Q: A tryptophan ringed by tyrosines marks this site on a DUF1566 domain-containing protein from Burkholderiales. What suits it in an 89-residue minibinder?

Target: MTTITLESIKTEHNRLAEVIAAFEVQIKEKRLFSLPEAEIDLNDGEHYAGIIIGKDGASSHHLILLSGEAEEITWANAVEWAVKAGGELPTRREQALLYANLKEQFKPNWYWSCEQHAAHSDYAWCQYFDNGYQINSYKSAALRARAVRRLIIL

Starting binder: MSKWEKFLEKNEDKFPFNIKELSEEQGDAILDIIPELKDVSYPEAMEEFEELIEDVDLSERQVFMAENILDFFLAMKASGDFDWEFDLN

This is the structural model for those sequences.
Amino acid sequence: MTTITLESIKTEHNRLAEVIAAFEVQIKEKRLFSLPEAEIDLNDGEHYAGIIIGKDGASSHHLILLSGEAEEITWANAVEWAVKAGGELPTRREQALLYANLKEQFKPNWYWSCEQHAAHSDYAWCQYFDNGYQINSYKSAALRARAVRRLIIL
Amino acid sequence: MSKWEKFLEKNEDKFPFNIKELSEEQGDAILDIIPELKDVSYPEAMEEFEELIEDVDLSERQVFMAENILDFFLAMKASGDFDWEFDLN
Repeated sequence: MTTITLESIKTEHNRLAEVIAAFEVQIKEKRLFSLPEAEIDLNDGEHYAGIIIGKDGASSHHLILLSGEAEEITWANAVEWAVKAGGELPTRREQALLYANLKEQFKPNWYWSCEQHAAHSDYAWCQYFDNGYQINSYKSAALRARAVRRLIIL
Repeated sequence: MSKWEKFLEKNEDKFPFNIKELSEEQGDAILDIIPELKDVSYPEAMEEFEELIEDVDLSERQVFMAENILDFFLAMKASGDFDWEFDLN
């Protein structure tokens, strides 16, 4: 049996302290992404579409597809229609998420987004839900529309 | 009848935008260019289109319209919902 000395104890204590310090540095360098747990009440005919990650300091949000659809509607009327339905027209990013997760809830046709063209304000963005392509259509065209609502993630 | 007039008669109801803002001459030029891009991937197709239309006398707004026409063709081709064989042959 090796004789235990105060110096040998101090050596082992310092070694453990060094290992602990190294471990603490290791865990501080983890990159974590956390989402709070959520339960979301869906009304009849609503579908959960997923999460939109906020950009440039904006909050992230849950995206919910509302029930109902406008079948032949101009852009200006679609904006008002969506508000009356309890939501808004989706952004292009939201339409991409809707295509990825809820394509079956749409006809294979063009649907309005809420976004106007930056340089040609008589045009707005729309998406073809058969393949997810996004183009510009003149606002007086009669396209389809569906509305979404958003729940901010804090 | 020009290519553009034939195209309009058969297809204008398929487009979610007003393609009549191009003249007959401008439309013919665009319809000559688009088939050259049918086998080019989307990012490269738009870059090549922008170079090819430099010789077409288009206003800034008409360039926007021409690019929308290409985007529509590529979107419809990707879905198989559109036959590139318009009455252009």

A: Every structure and binding effect here is a computed prediction, not a measurement. Each round mutates the working design, the best binder so far.

Q: Take F17N, N18G, F72D and A75L. On the target, F17 touches I135, N18 grazes Y123 and Y138, F72 meets W110, and A75 contacts Y133 and N131. Is my colleague right to expect poorer binding?

A: Yes, predicted binding is far poorer, with no reliable pose. Losing two aromatic rings may remove hydrophobic contact, but no mutation is isolated.

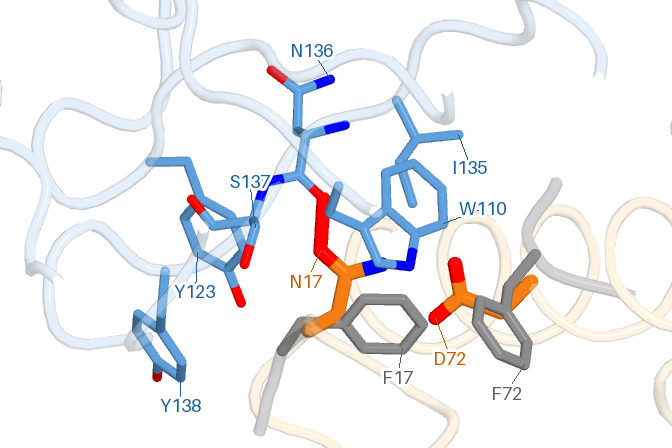
F17N and F72D, old side chains gray and new orange, near target W110, Y123 and I135 in blue. Each close-up shows one of several predicted models, with close polar atoms joined by dashes; the description keeps to bonds found in a majority of the models.

Q: Binder A75 rests against target Y133, its backbone hydrogen-bonded to N131. Does A75K alone hold on more tightly?

A: Seemingly not; its modelled grip loosens and its placement is uncertain. Lysine is probably too long for this snug spot.

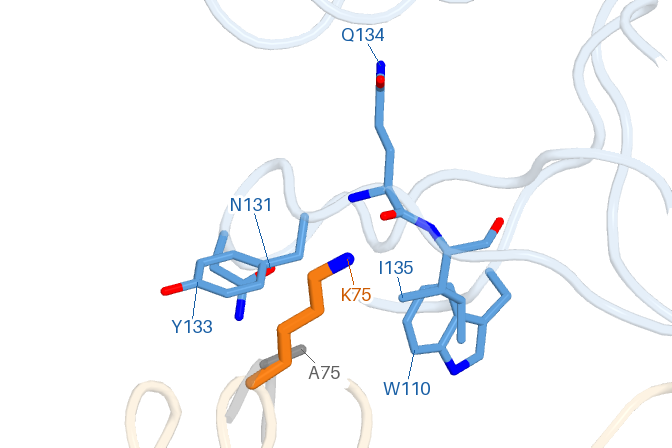
A75K laid onto the earlier pose, near target W110, N131 and Y133.

Q: Binder loop residue P16 touches target W110, I135 and S137, with a backbone hydrogen bond to S137. Quick check on P16I: gain, loss, or wash?

A: A predicted gain, carried forward. I16 keeps those contacts and adds a backbone-to-backbone hydrogen bond with target Y138, plausibly because isoleucine has the amide hydrogen proline lacks. Binder N18, R61 and A75 also gain contacts, while F17 leaves target I135.

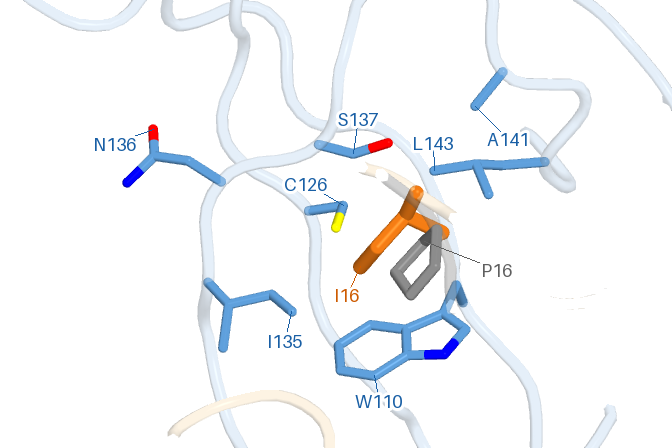
P16I beside target W110, I135 and S137.

Q: Binder N18 touches target Y138 and bonds through its backbone to Y123; binder D71 lies against target I135. Does N18R with D71T bind more poorly, as my colleague thinks?

A: No, it is predicted to bind more strongly, and both stay. R18 keeps target Y138 and trades the Y123 bond for one to S140. T71 covers target Y133 and I135, a hydrophobic patch that may prefer threonine to a carboxylate, though either mutation could be responsible.

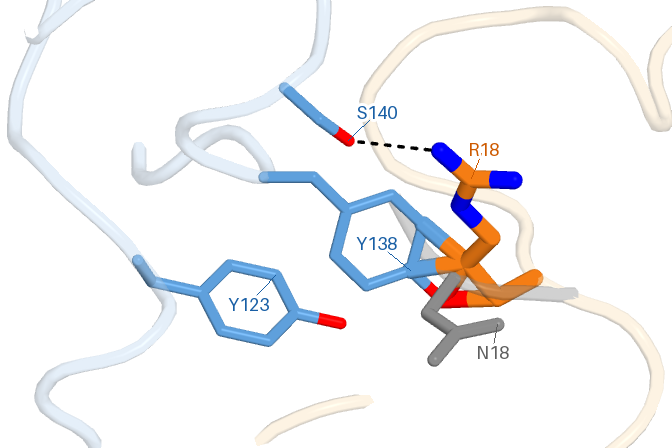
N18R with target Y123, Y138 and S140.

Q: Binder E60, in helix 4, hydrogen-bonds to target H120. Does E60D grip more tightly?

A: Seemingly not; its computed grip stays similar, so E60 remains. The shorter aspartate hardly reaches H120, suggesting that bond contributes little.

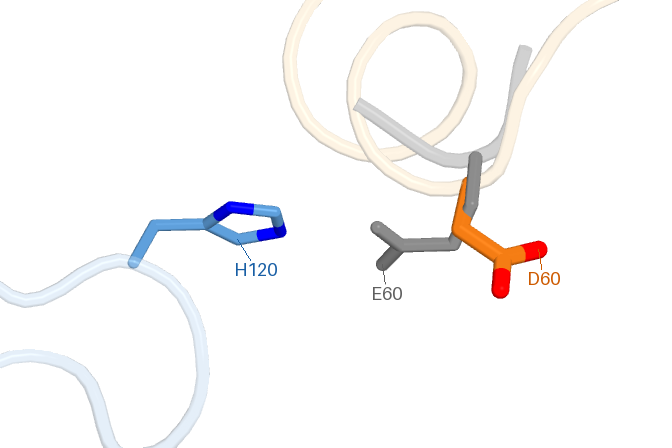
E60D beside target H120.

Q: In the same helix, M65 touches target Y123, F72 now grazes target W110 and I135, and L74 meets target Y133. M65L, F72W and L74F: gain, loss, or wash?

A: A modelled gain, and all three join the working design. L65 only brushes Y123, W72 skims I135, and F74 stays against Y133. Pairing aromatic rings may help, but the contacts offer no clear explanation.

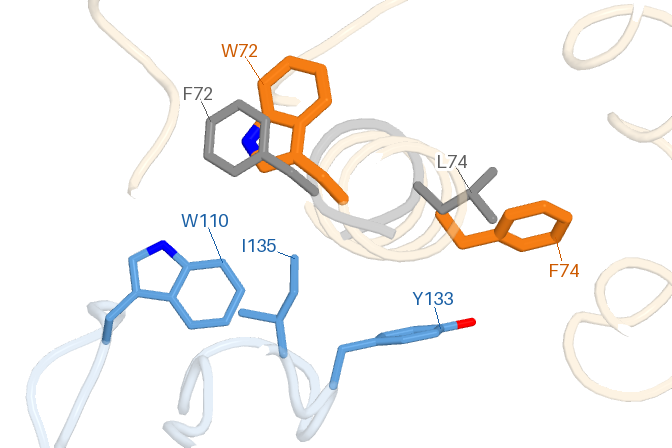
F72W and L74F with target W110, Y133 and I135.

Q: Consider R18L, E60L and A78R. On the target, R18 contacts Y123 and Y138, E60 grazes H120, and A78 touches N131. My colleague expects weaker binding. Do you?

A: Yes, it is predicted weaker. L18 merely brushes Y123 and L60 loses steady contact, although R78 touches both N131 and Y133. Binder I16 also loses its backbone bond to target Y138, so a disturbed loop may be the cost.

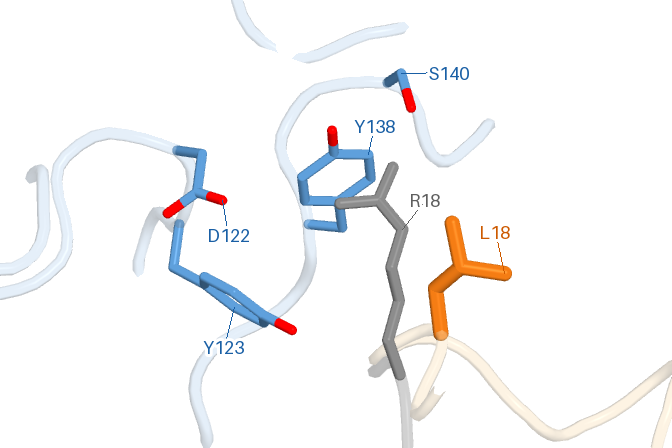
R18L near target Y123 and Y138.

Q: Binder Y42 touches target Y133, R61 bonds to target H120 and salt-bridges D122, and F64 nestles among target H117, H120, Y123 and N136. Do Y42E, R61K and F64Y tighten the hold?

A: Seemingly not; the predicted hold is much looser, without a dependable pose. Lysine may not reproduce arginine's bonding, and an added hydroxyl could crowd position 64, but neither can be separated from losing the ring at 42.

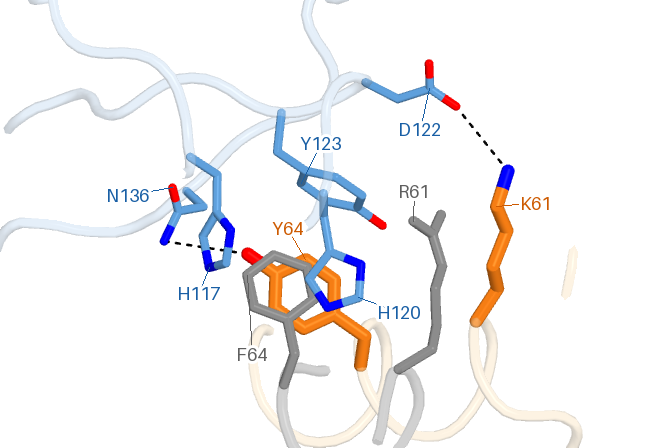
F64Y and R61K among target H117, H120, D122 and Y123.

Q: Binder F17 now touches target Y123 and I135, and M76 lies against target Y128. F17W with M76Y: gain, loss, or wash?

A: A predicted loss. Y76 keeps Y128 and hydrogen-bonds to target W110, but W17 retains only Y123. Perhaps the larger ring fits the loop poorly, outweighing the new bond.

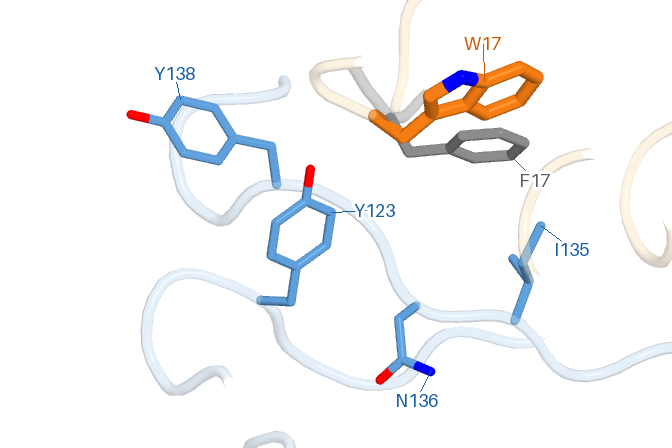
F17W near target Y123 and I135.

Q: What about F17V, T71F and S79N? F17 has those same partners, T71 touches target I135, and S79 hydrogen-bonds to target D130 and N131. Is binding poorer, as my colleague suspects?

A: Yes, far poorer in the prediction, and no trustworthy pose emerges. Valine might leave a gap, or phenylalanine crowd the helix against the target. The working design stands.

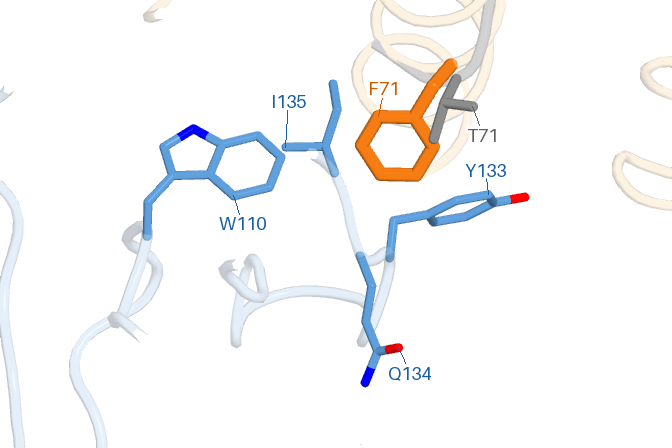
T71F laid onto the earlier pose, near target W110, Y133 and I135.

Q: Binder I19 and P35 lack steady contacts, A78 touches target N131, and D81 hydrogen-bonds to target Y128. Do I19V, P35Y, A78D and D81K give a tighter grip?

A: Seemingly yes, as modelled, and all four are kept. D78 touches and hydrogen-bonds to target Y133, K81 still bonds to Y128, and V19 and Y35 stay off the interface. The new bond may help, as may removing position 81's negative charge near target D130.

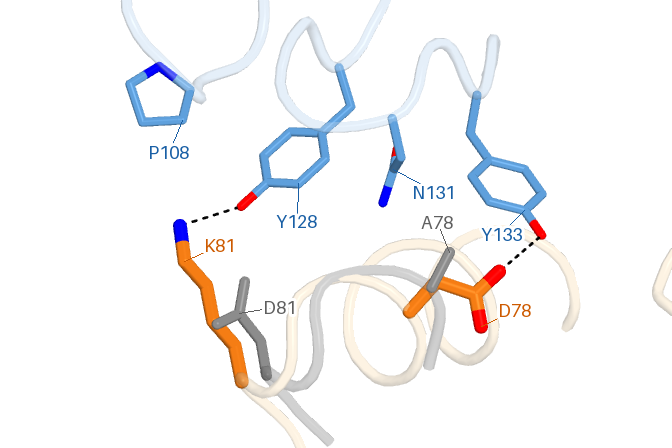
A78D and D81K with target Y128, N131 and Y133.

Q: Binder R18 leans on target Y138, its backbone bonded to Y123. R18D: gain, loss, or wash?

A: A computed wash, so it is not adopted. D18 drops the Y138 contact but keeps the backbone bond, suggesting charge matters little here.

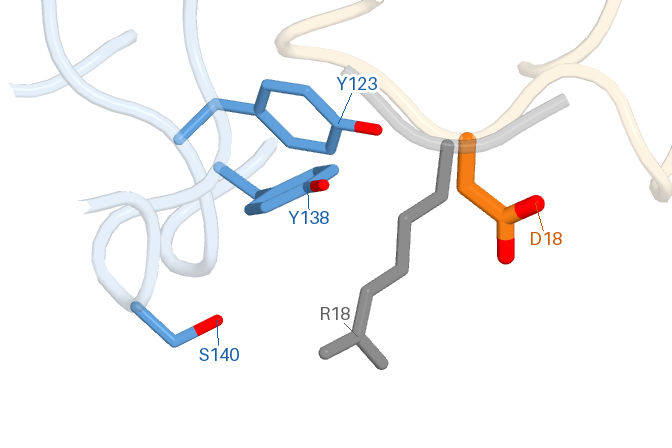
R18D beside target Y123, Y138 and S140.

Q: Now combine R18D with Y42F, L52A and I69L. Y42, in helix 3, touches target Y133; L52 and I69 have no steady target partner. Would my colleague be right to expect weaker binding?

A: No, predicted binding is stronger, and this becomes the working design. D18 contacts target Y123 and Y138, F42 keeps Y133, and binder S79 loses its hydrogen bonds but rests against target D130. Since R18D alone is neutral, the other mutations probably contribute, though the contacts don't show how.

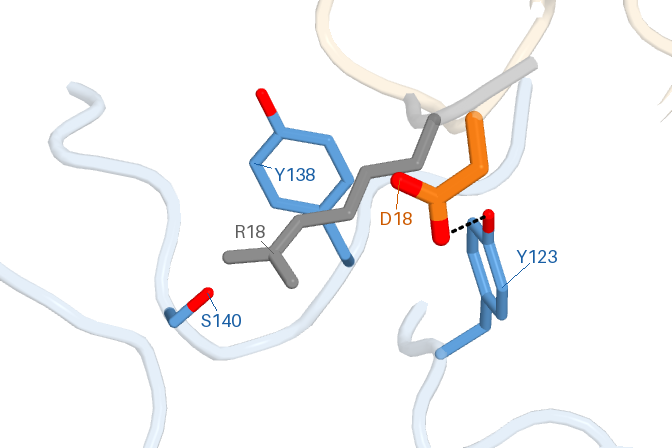
R18D in this combination, with target Y123, Y138 and S140.

Q: Binder K81 hydrogen-bonds to target Y128. Does K81M hold more tightly?

A: Seemingly not; the predicted grip is similar, and K81 stays. Methionine only skims Y128, so that bond appears dispensable.

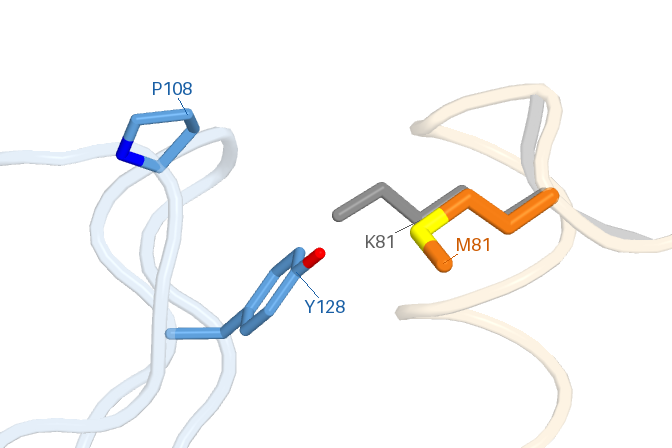
K81M near target P108 and Y128.

Q: On the target, binder I16 contacts W110, I135, S137, Y138 and L143; F17 touches Y123 and I135; T71 meets Y133 and I135; and F74 meets Y133. I16A, F17E, T71K and F74L: gain, loss, or wash?

A: A large predicted loss. A16 shifts to Y123 and Y138, E17 disengages, K71 keeps only I135, and L74 scarcely reaches Y133. The loop's backbone bonds to the target vanish too, perhaps because hydrophobic packing holds them in register.

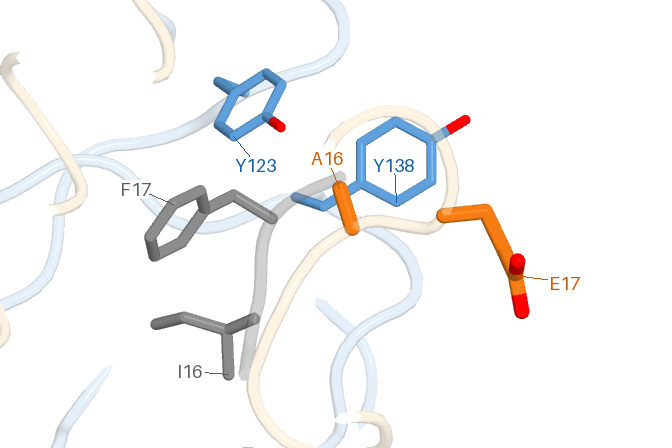
I16A and F17E near target Y123 and Y138, with the old binder laid onto the new pose.

Q: Which design comes out best?

A: The working design from the round introducing Y42F, predicted to bind far better than the start, with a confidently modelled interface: MSKWEKFLEKNEDKFIFDVKELSEEQGDAILDIIYELKDVSFPEAMEEFEEAIEDVDLSERQVFLAENLLTWFFAMKDSGKFDWEFDLN

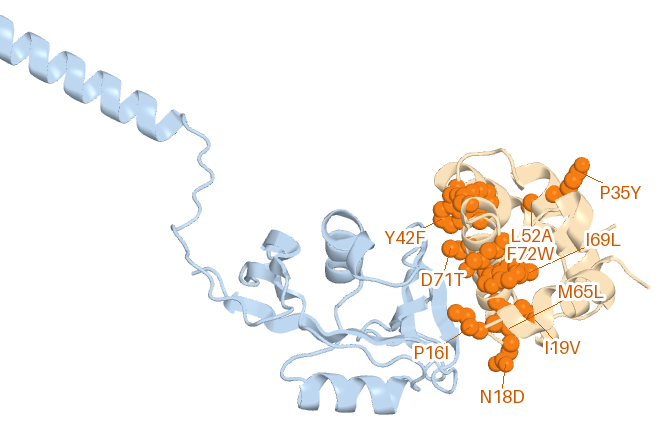
The final complex, target pale blue and binder pale orange, with side chains that differ from the start as orange spheres.

Q: So what does this target want from a binder?

A: The predictions favor a hydrophobic loop with a backbone free to hydrogen-bond. Isoleucine at binder 16, against target W110 and I135, is the one gain isolated by a single mutation. Beside it, F17 spans target Y123 and I135, while position 18 accepts either charge.

Along helix 4, they favor keeping R61 by target H120 and D122, F64 against target H117 and Y123, and M76 by target W110 and Y128. Binder T71, F74, a small A75 and D78 surround target Y133, though most support for these comes from combined mutations. The hydrogen bonds from binder 60 and 81 seem optional.

They disfavor lysine at 75, and combinations that replace F17, put a bulky residue at 71, alter R61 and F64 together, or break the loop's backbone bonds to the target.